# Fitting a nanobody to HPr

The starting design is a 122-residue nanobody (VHH) set against a helical patch and nearby loop of the phosphocarrier protein HPr from Halobacteroidaceae.

Target: MVTKEVKIKNQTGLHARPAALLVDVANKFESELKIIHGNKEANVKSIISLISLAIGCDDAVIIQGDGVDEEEAVAEIATIIKGKFNE

Starting nanobody: DVQLVESGGGSVQAGGSLRLSCAASGRTSSIRYYAWFRQAPGKEREFVVAISWSGVVLSYADSVKGRFTISVDNAKDTVYLQMNSLKPEDTAVYYCAAESLDPRRNRFTEYWGLGTQVTVSS

Here is the predicted structure of the unmutated complex.
């Protein structure tokens, strides 16, 4: 299991379009993938779960991966977030 | 595949209550999340509430918090939305959504109902 903290920097936060991008990326990997914000968590492969977090700009989140490709999965998700969801 | 059918919509005066139902049929054993969304005329569809298949509420939209309650009955494969203290701003088509897990691919598929109209008059 690996974790990485990242900050959401795109102005609209983690809403429909960024959430769909994360789901597409997460679906490349076998690992369980979570985003954690405070006491709430979301499955990165579920768009319903991601939208329900209501994460905005400047919120810090923890990316957690657990599985055979956990390191690669967490690194790629972190890269997408740092790249502001290609926005 | 999964099919979702909403019911319980209708017209009510402000301050009233309605209970929506969403009956799931088909391959329902793989459903892991349910949600309600709504869309008012001329507006984008917005999130209302989500719940896990195990009955853990994920979140409510701020605009409905304290007034709406979601629940799930897995024996009937049905999710409910109890809507109290209704306001004219709650007028919308309410859509049920579900995500089903494909365990072979570890991927979710989204299913949507056709919606049920809720009209709240002042």
């Amino acid at each position: 299991m690996v974790t990485k903290e990242v900050k959401i920097k795109n102005q609209t936060g983690l809403h429909a379009r960024p959430a769909a991008l994360l789901v597409d990326v997460a679906n490349k990997f076998e690992s369980e993938l979570k985003i954690i914000h405070g006491n709430k968590e979301a499955n990165v492969k579920s768009i319903i779960s991601l939208i329900s977090l209501a994460i905005g700009c400047d919120d810090a989140v923890i990316i957690q991966g657990d599985g055979v490709d956990e390191e690669e999965a967490v690194a790629e998700i972190a890269t997408i977030i740092k790249g502001k969801f290609n926005e | 595949d999964v099919q979702l059918v909403e019911s319980g919509g209708g017209s009510v005066q402000a301050g009233g209550s309605l209970r929506l139902s969403c009956a799931a049929s088909g391959r329902t054993s793989s459903i892991r999340y349910y949600a309600w969304f709504r869309q008012a005329p001329g507006k984008e569809r917005e999130f209302v509430v989500a719940i896990s298949w195990s009955g853990v509420v994920l979140s409510y939209a701020d605009s409905v918090k304290g007034r709406f309650t979601i629940s799930v009955d897995n024996a009937k494969d049905t999710v409910y939305l109890q809507m109290n203290s209704l306001k004219p701003e709650d007028t919308a088509v309410y859509y049920c959504a579900a995500e089903s897990l494909d365990p072979r691919r570890n991927r979710f598929t989204e299913y949507w109902g056709l919606g049920t109209q809720v009209t709240v008059s002042s």

Numbering runs sequentially along each chain, without an antibody scheme. All structures and effects on binding are computational predictions, not measurements.

The nanobody's CDR1 lies against target S46, I48 and S49, while CDR2 and framework F47 meet target S52. CDR3 covers target K45 through I48 and reaches N27. Each candidate mutates the current lead, the best nanobody so far, and is compared with it.

## 1. Y33F/L58M/F108D

Problem: Y33 rests on target S46, I48 and S49, L58 on S52, and F108 on K45 and S46. How does Y33F/L58M/F108D look for binding?

Solution: Very poor; predicted binding deteriorates sharply, and the starting design stays. No reliable pose emerges. Trading a ring for a short, charged aspartate may be costly, but the three effects cannot be separated.

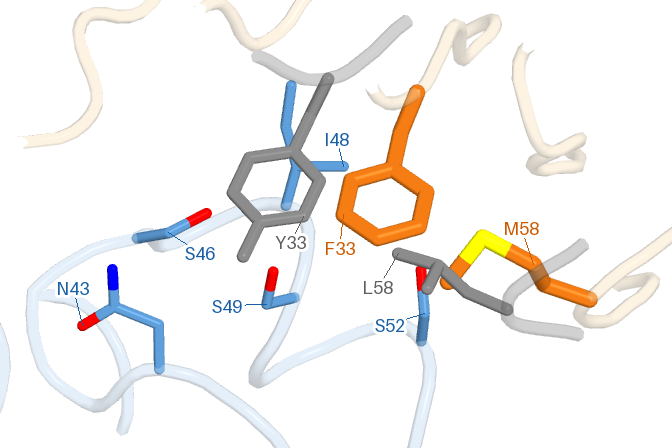
Y33F and L58M near target S46, I48, S49 and S52, with old side chains gray, new ones orange and target residues blue. In every panel, a dashed line is a polar contact in that particular model; the text follows the consensus of the predictions, so the two can differ.

## 2. Y34F/L58T/E99T

Problem: Y34 grazes target I48, L58 meets S52, and E99 hydrogen-bonds to S46 and the backbone of I47 and I48. In which direction does Y34F/L58T/E99T push binding?

Solution: Steeply downward in the prediction, so the candidate is dropped. Its placement is uncertain. Threonine is probably too short to reproduce glutamate's hydrogen bonds, though the other mutations may contribute.

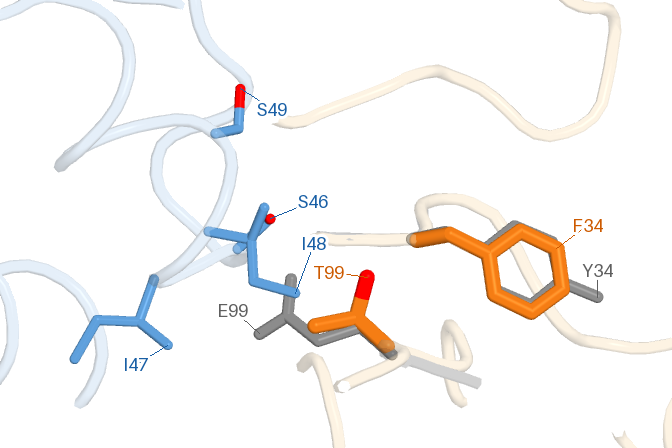
E99T and Y34F, overlaid on the earlier pose, near target S46 through S49.

## 3. Y33N/W53S

Problem: Y33 lies against target S46, I48 and S49; W53 in CDR2 has no lasting contact. What happens to binding if we go with Y33N/W53S?

Solution: It is predicted to improve, making this the current lead. N33 keeps the contact with target I48 and hydrogen-bonds to S49, while S53 makes no stable contact. A small amide plausibly suits the serine hydroxyl, but either mutation could be responsible.

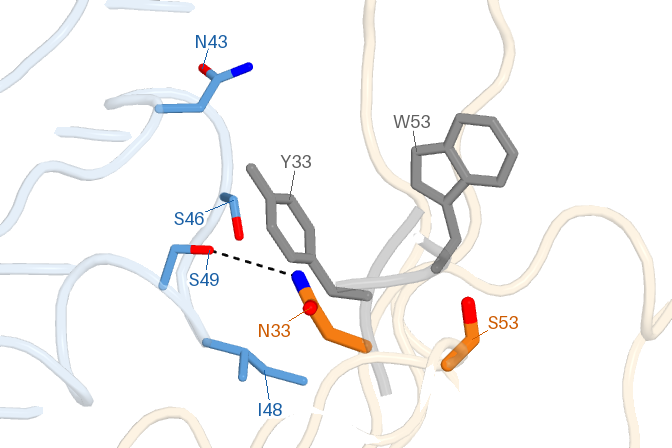
Y33N and W53S with target N43, S46, I48 and S49.

## 4. L58V

Problem: L58 in CDR2 sits against target S52. How does L58V look for binding?

Solution: Poor; modelled binding deteriorates, and leucine stays. Valine only skims target S52, and two hydrogen bonds disappear: N33 to target S49, and R107 to the target N27 backbone. The shorter, branched side chain may support this edge less well.

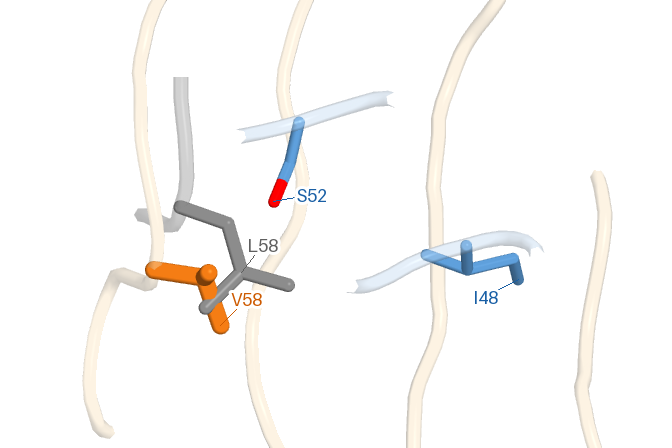
L58V beside target I48 and S52.

## 5. E110L

Problem: E110 in CDR3 leans on target I47. In which direction does E110L push binding?

Solution: Upward, by prediction, and the mutation joins the current lead. L110 contacts both target I47 and I48. Leucine likely suits these hydrophobic side chains better than a carboxylate, which is costly to shield from water.

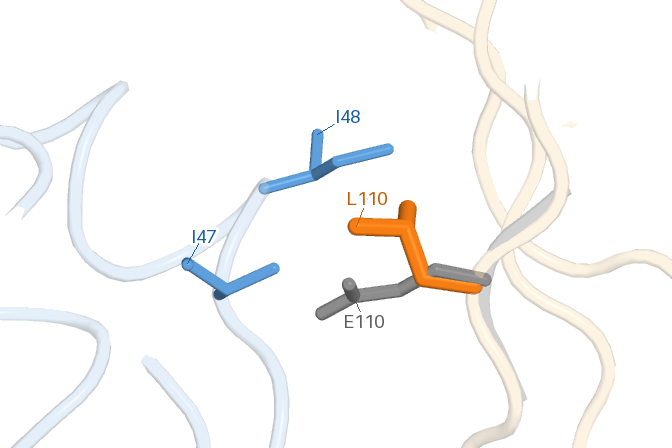
E110L beside target I47 and I48.

## 6. F108L/L110N

Problem: F108 covers target K45 and S46, and L110 covers I47 and I48. What happens to binding if we go with F108L/L110N?

Solution: Predicted binding gets much weaker, and neither mutation is kept. L108 retains only target S46, while N110 hardly reaches the isoleucines. Losing nonpolar coverage at both sites is a likely cause.

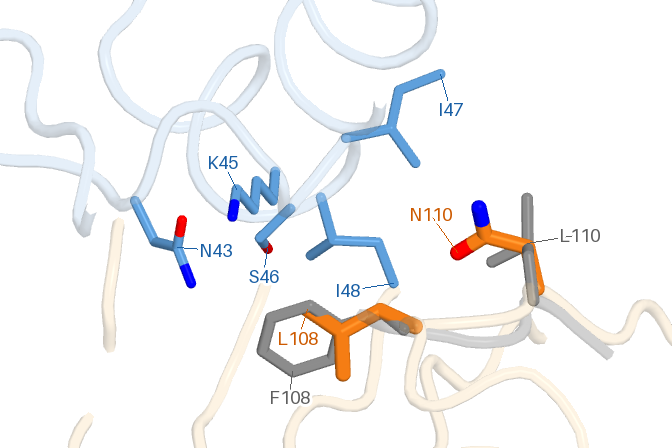
F108L and L110N near target N43 and K45 through I48.

## 7. N33F/A35I/A98W

Problem: N33 hydrogen-bonds to target S49. It and A35 rest on target I48, which A98 brushes. How does N33F/A35I/A98W look for binding?

Solution: Very poor; computed binding deteriorates severely, and the candidate is discarded. There is no dependable pose to inspect. Three larger side chains may overcrowd the space around target I48 or disturb the nanobody's fold.

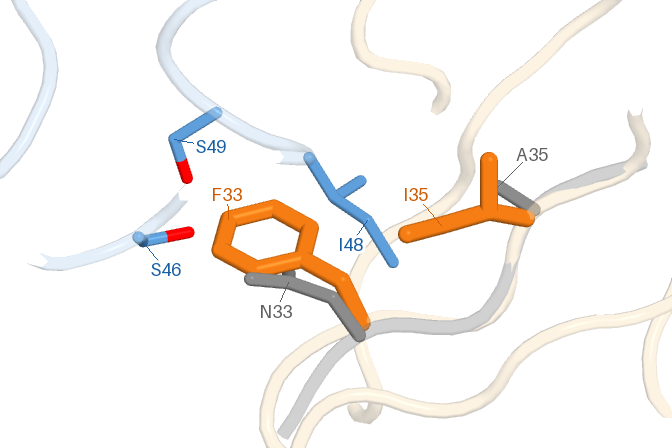
N33F and A35I, overlaid on the earlier pose, near target S46, I48 and S49.

## 8. L58F/F108K

Problem: In the current lead, L58 only grazes target I48 and S52, while F108 lies on K45 and S46. In which direction does L58F/F108K push binding?

Solution: Far downward in the model, so the current lead stands. F58 gains target I48 and F47 gains S52, but K108 merely skims N43, K45 and S46. Hydrogen bonds from N33 to target S49 and E99 to the target I48 backbone vanish, as does S59's packing. Lysine may fare badly because it replaces a ring with positive charge beside target K45.

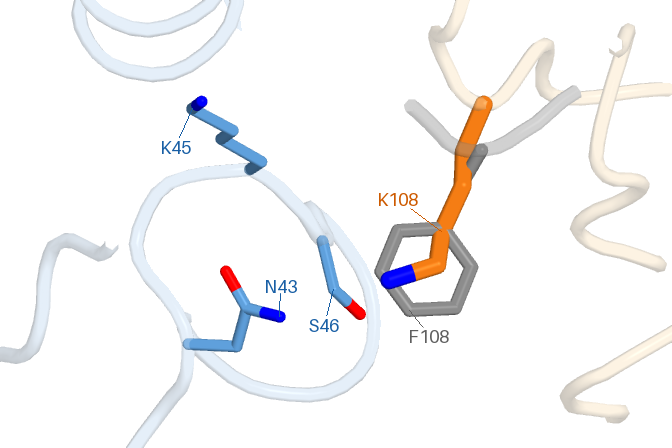
F108K near target N43, K45 and S46.

## 9. L58F/S59N

Problem: L58 lightly touches target I48 and S52; S59 rests on S52 and hydrogen-bonds to its backbone. What happens to binding if we go with L58F/S59N?

Solution: Nothing really; predicted binding is roughly unchanged, and the pair is left out. F58 meets target I48, F47 gains S52, and N59 holds S52 while adding a hydrogen bond to K40. N33 loses its bond to target S49, so gains and losses may cancel. F58 appears tolerable here, which casts suspicion on K108 in candidate 8.

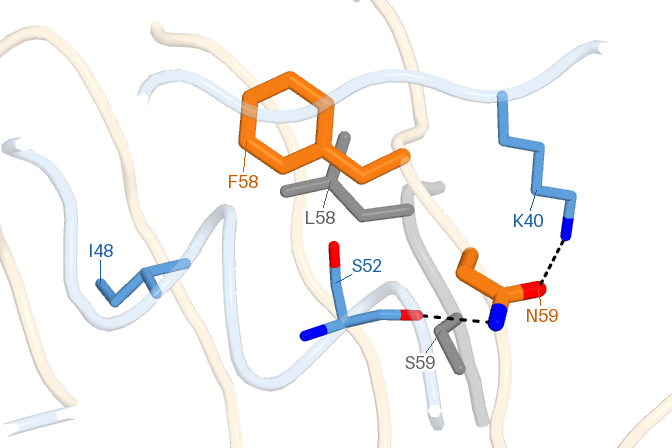
S59N and L58F with target K40, I48 and S52.

## 10. N106D

Problem: N106 in CDR3 brushes target E30, S31 and K45. How does N106D look for binding?

Solution: Unremarkable, with predicted binding about the same, so asparagine remains. D106 forms a salt bridge with target K45. The cost of shedding water, or repulsion from target E30, may offset that attraction.

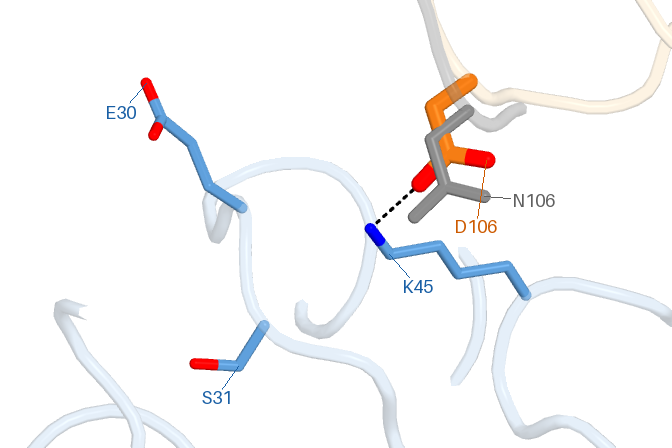
N106D near target E30, S31 and K45.

## 11. N33Y/F108Y

Problem: N33 touches target I48 and hydrogen-bonds to S49; F108 covers K45 and S46. In which direction does N33Y/F108Y push binding?

Solution: Nowhere; modelled binding stays put, as does the current lead. Y33 again rests on target S46, I48 and S49. Y108 keeps the ring's contacts and hydrogen-bonds to target N43, while F47 gains S52. Broader packing may substitute for N33's hydrogen bond, a caution against crediting N33 alone in candidate 3.

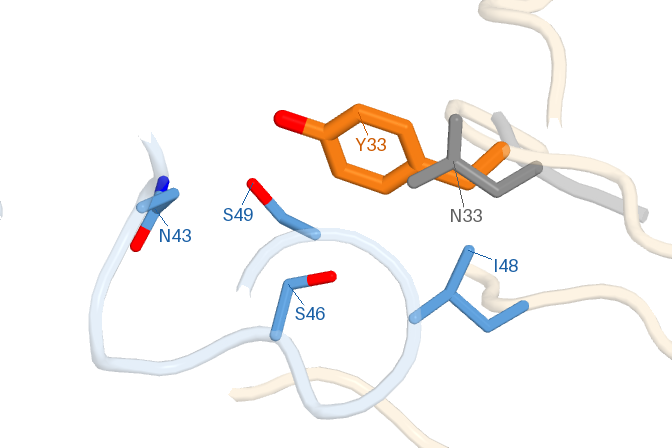
N33Y with target N43, S46, I48 and S49.

## 12. A35L/L58Y/F108Y

Problem: A35 sits against target I48, L58 skims I48 and S52, and F108 lies on K45 and S46. What happens to binding if we go with A35L/L58Y/F108Y?

Solution: It is expected to get far weaker, and nothing carries forward. L35 reaches target I47 and I48, Y58 meets I48, and Y108 adds a bond from its backbone to N27. However, the pose moves: S59 loses target S52, and N33 its bond to S49. Extra bulk at 35 or 58 may displace the nanobody.

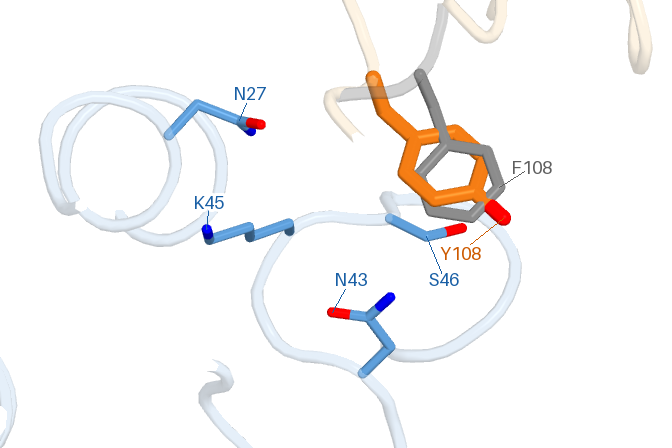
F108Y near target N27, N43, K45 and S46.

## 13. L58F/A97I

Problem: L58 and A97 each graze target I48, and L58 also grazes S52. How does L58F/A97I look for binding?

Solution: Very poor; predicted binding falls steeply, and the pair is rejected. F58 settles on target I48 and S52, while I97 gains nothing. N33's bond to target S49 and S59's packing on S52 are lost. Since candidate 9 tolerates F58, crowding by I97 at the base of CDR3 is the likelier cause.

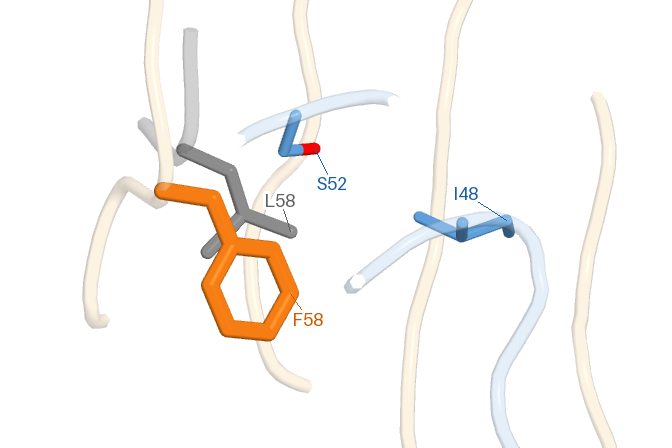
L58F beside target I48 and S52.

## 14. F108Y

Problem: The F108 ring rests on target K45 and S46. In which direction does F108Y alone push binding?

Solution: Nowhere to speak of in the prediction, so the current lead is retained. Y108 covers the same two residues. The ring seems to do the work, with the hydroxyl adding little.

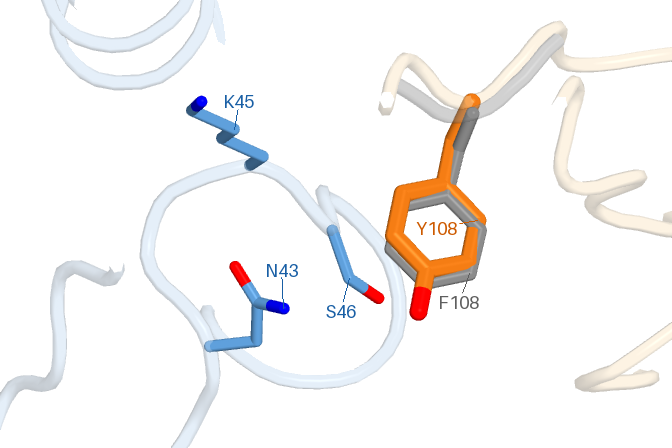
F108Y with target N43, K45 and S46.

## 15. N106W

Problem: N106 makes glancing contact with target E30, S31 and K45. What happens to binding if we go with N106W?

Solution: Computed binding gets weaker, and asparagine stays. W106 only brushes target K45. A large ring probably fits this polar patch less well than asparagine or aspartate.

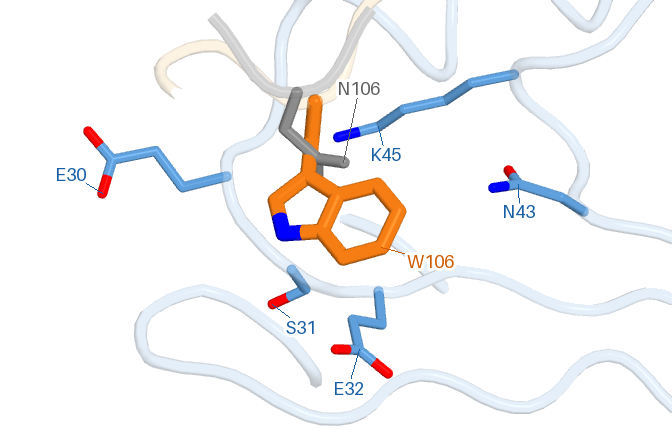
N106W near target E30, S31, E32, N43 and K45.

## 16. R32E/L101F/F108Y

Problem: R32 in CDR1 and L101 in CDR3 have no persistent target contacts; F108 covers target K45 and S46. How does R32E/L101F/F108Y look for binding?

Solution: Promising; predicted binding improves, and this becomes the current lead. E32 and F101 still make no lasting contact, and Y108 keeps the ring's partners. N106 now hydrogen-bonds to the target E30 backbone and, through its own backbone, to K45. Because F108Y alone is neutral, R32E, L101F or the combination may act indirectly, perhaps by reshaping the loops.

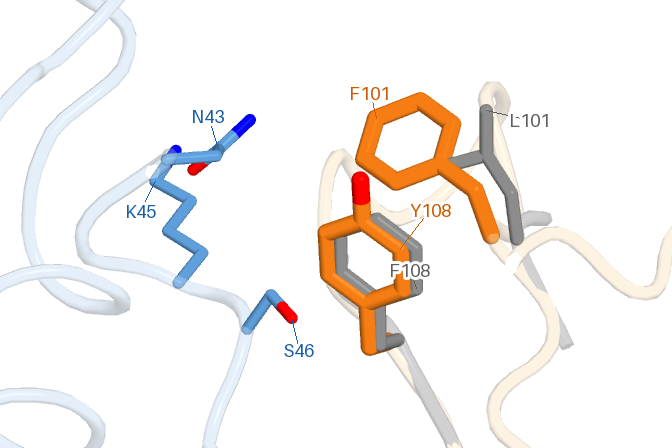
F108Y and L101F with target N43, K45 and S46.

## What the predictions favor

Candidate 16 is the best overall, carrying R32E/Y33N/W53S/L101F/F108Y/E110L. Its interface is confidently modelled, and its predicted binding is far better than the starting design's.

Final nanobody: DVQLVESGGGSVQAGGSLRLSCAASGRTSSIENYAWFRQAPGKEREFVVAISSSGVVLSYADSVKGRFTISVDNAKDTVYLQMNSLKPEDTAVYYCAAESFDPRRNRYTLYWGLGTQVTVSS

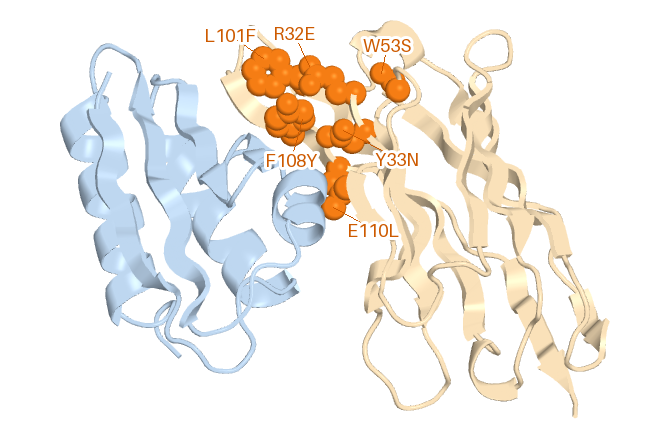
The final complex, with the target pale blue, the nanobody pale orange and side chains that differ from the start as orange spheres.

The predictions favor hydrophobic cover for the target's isoleucines: nanobody L110 on I47 and I48, a small A35 against I48, and framework F37 and F47 on I51. They also favor an aromatic ring at nanobody position 108, phenylalanine or tyrosine, over target K45 and S46.

Polar groups complete the site. Nanobody E99 bonds to target S46 and the I47 and I48 backbone, S59 to the S52 backbone, and R107 to the N27 backbone. N33 bonds to target S46 and S49, though tyrosine appears workable there. Position 106 suits a small polar residue near target E30 and K45.

The predictions argue against valine at nanobody position 58 and tryptophan at 106. More tentatively, since these mutations come in groups, they discourage losing E99 or the ring at 108, and enlarging A35, A97 or A98.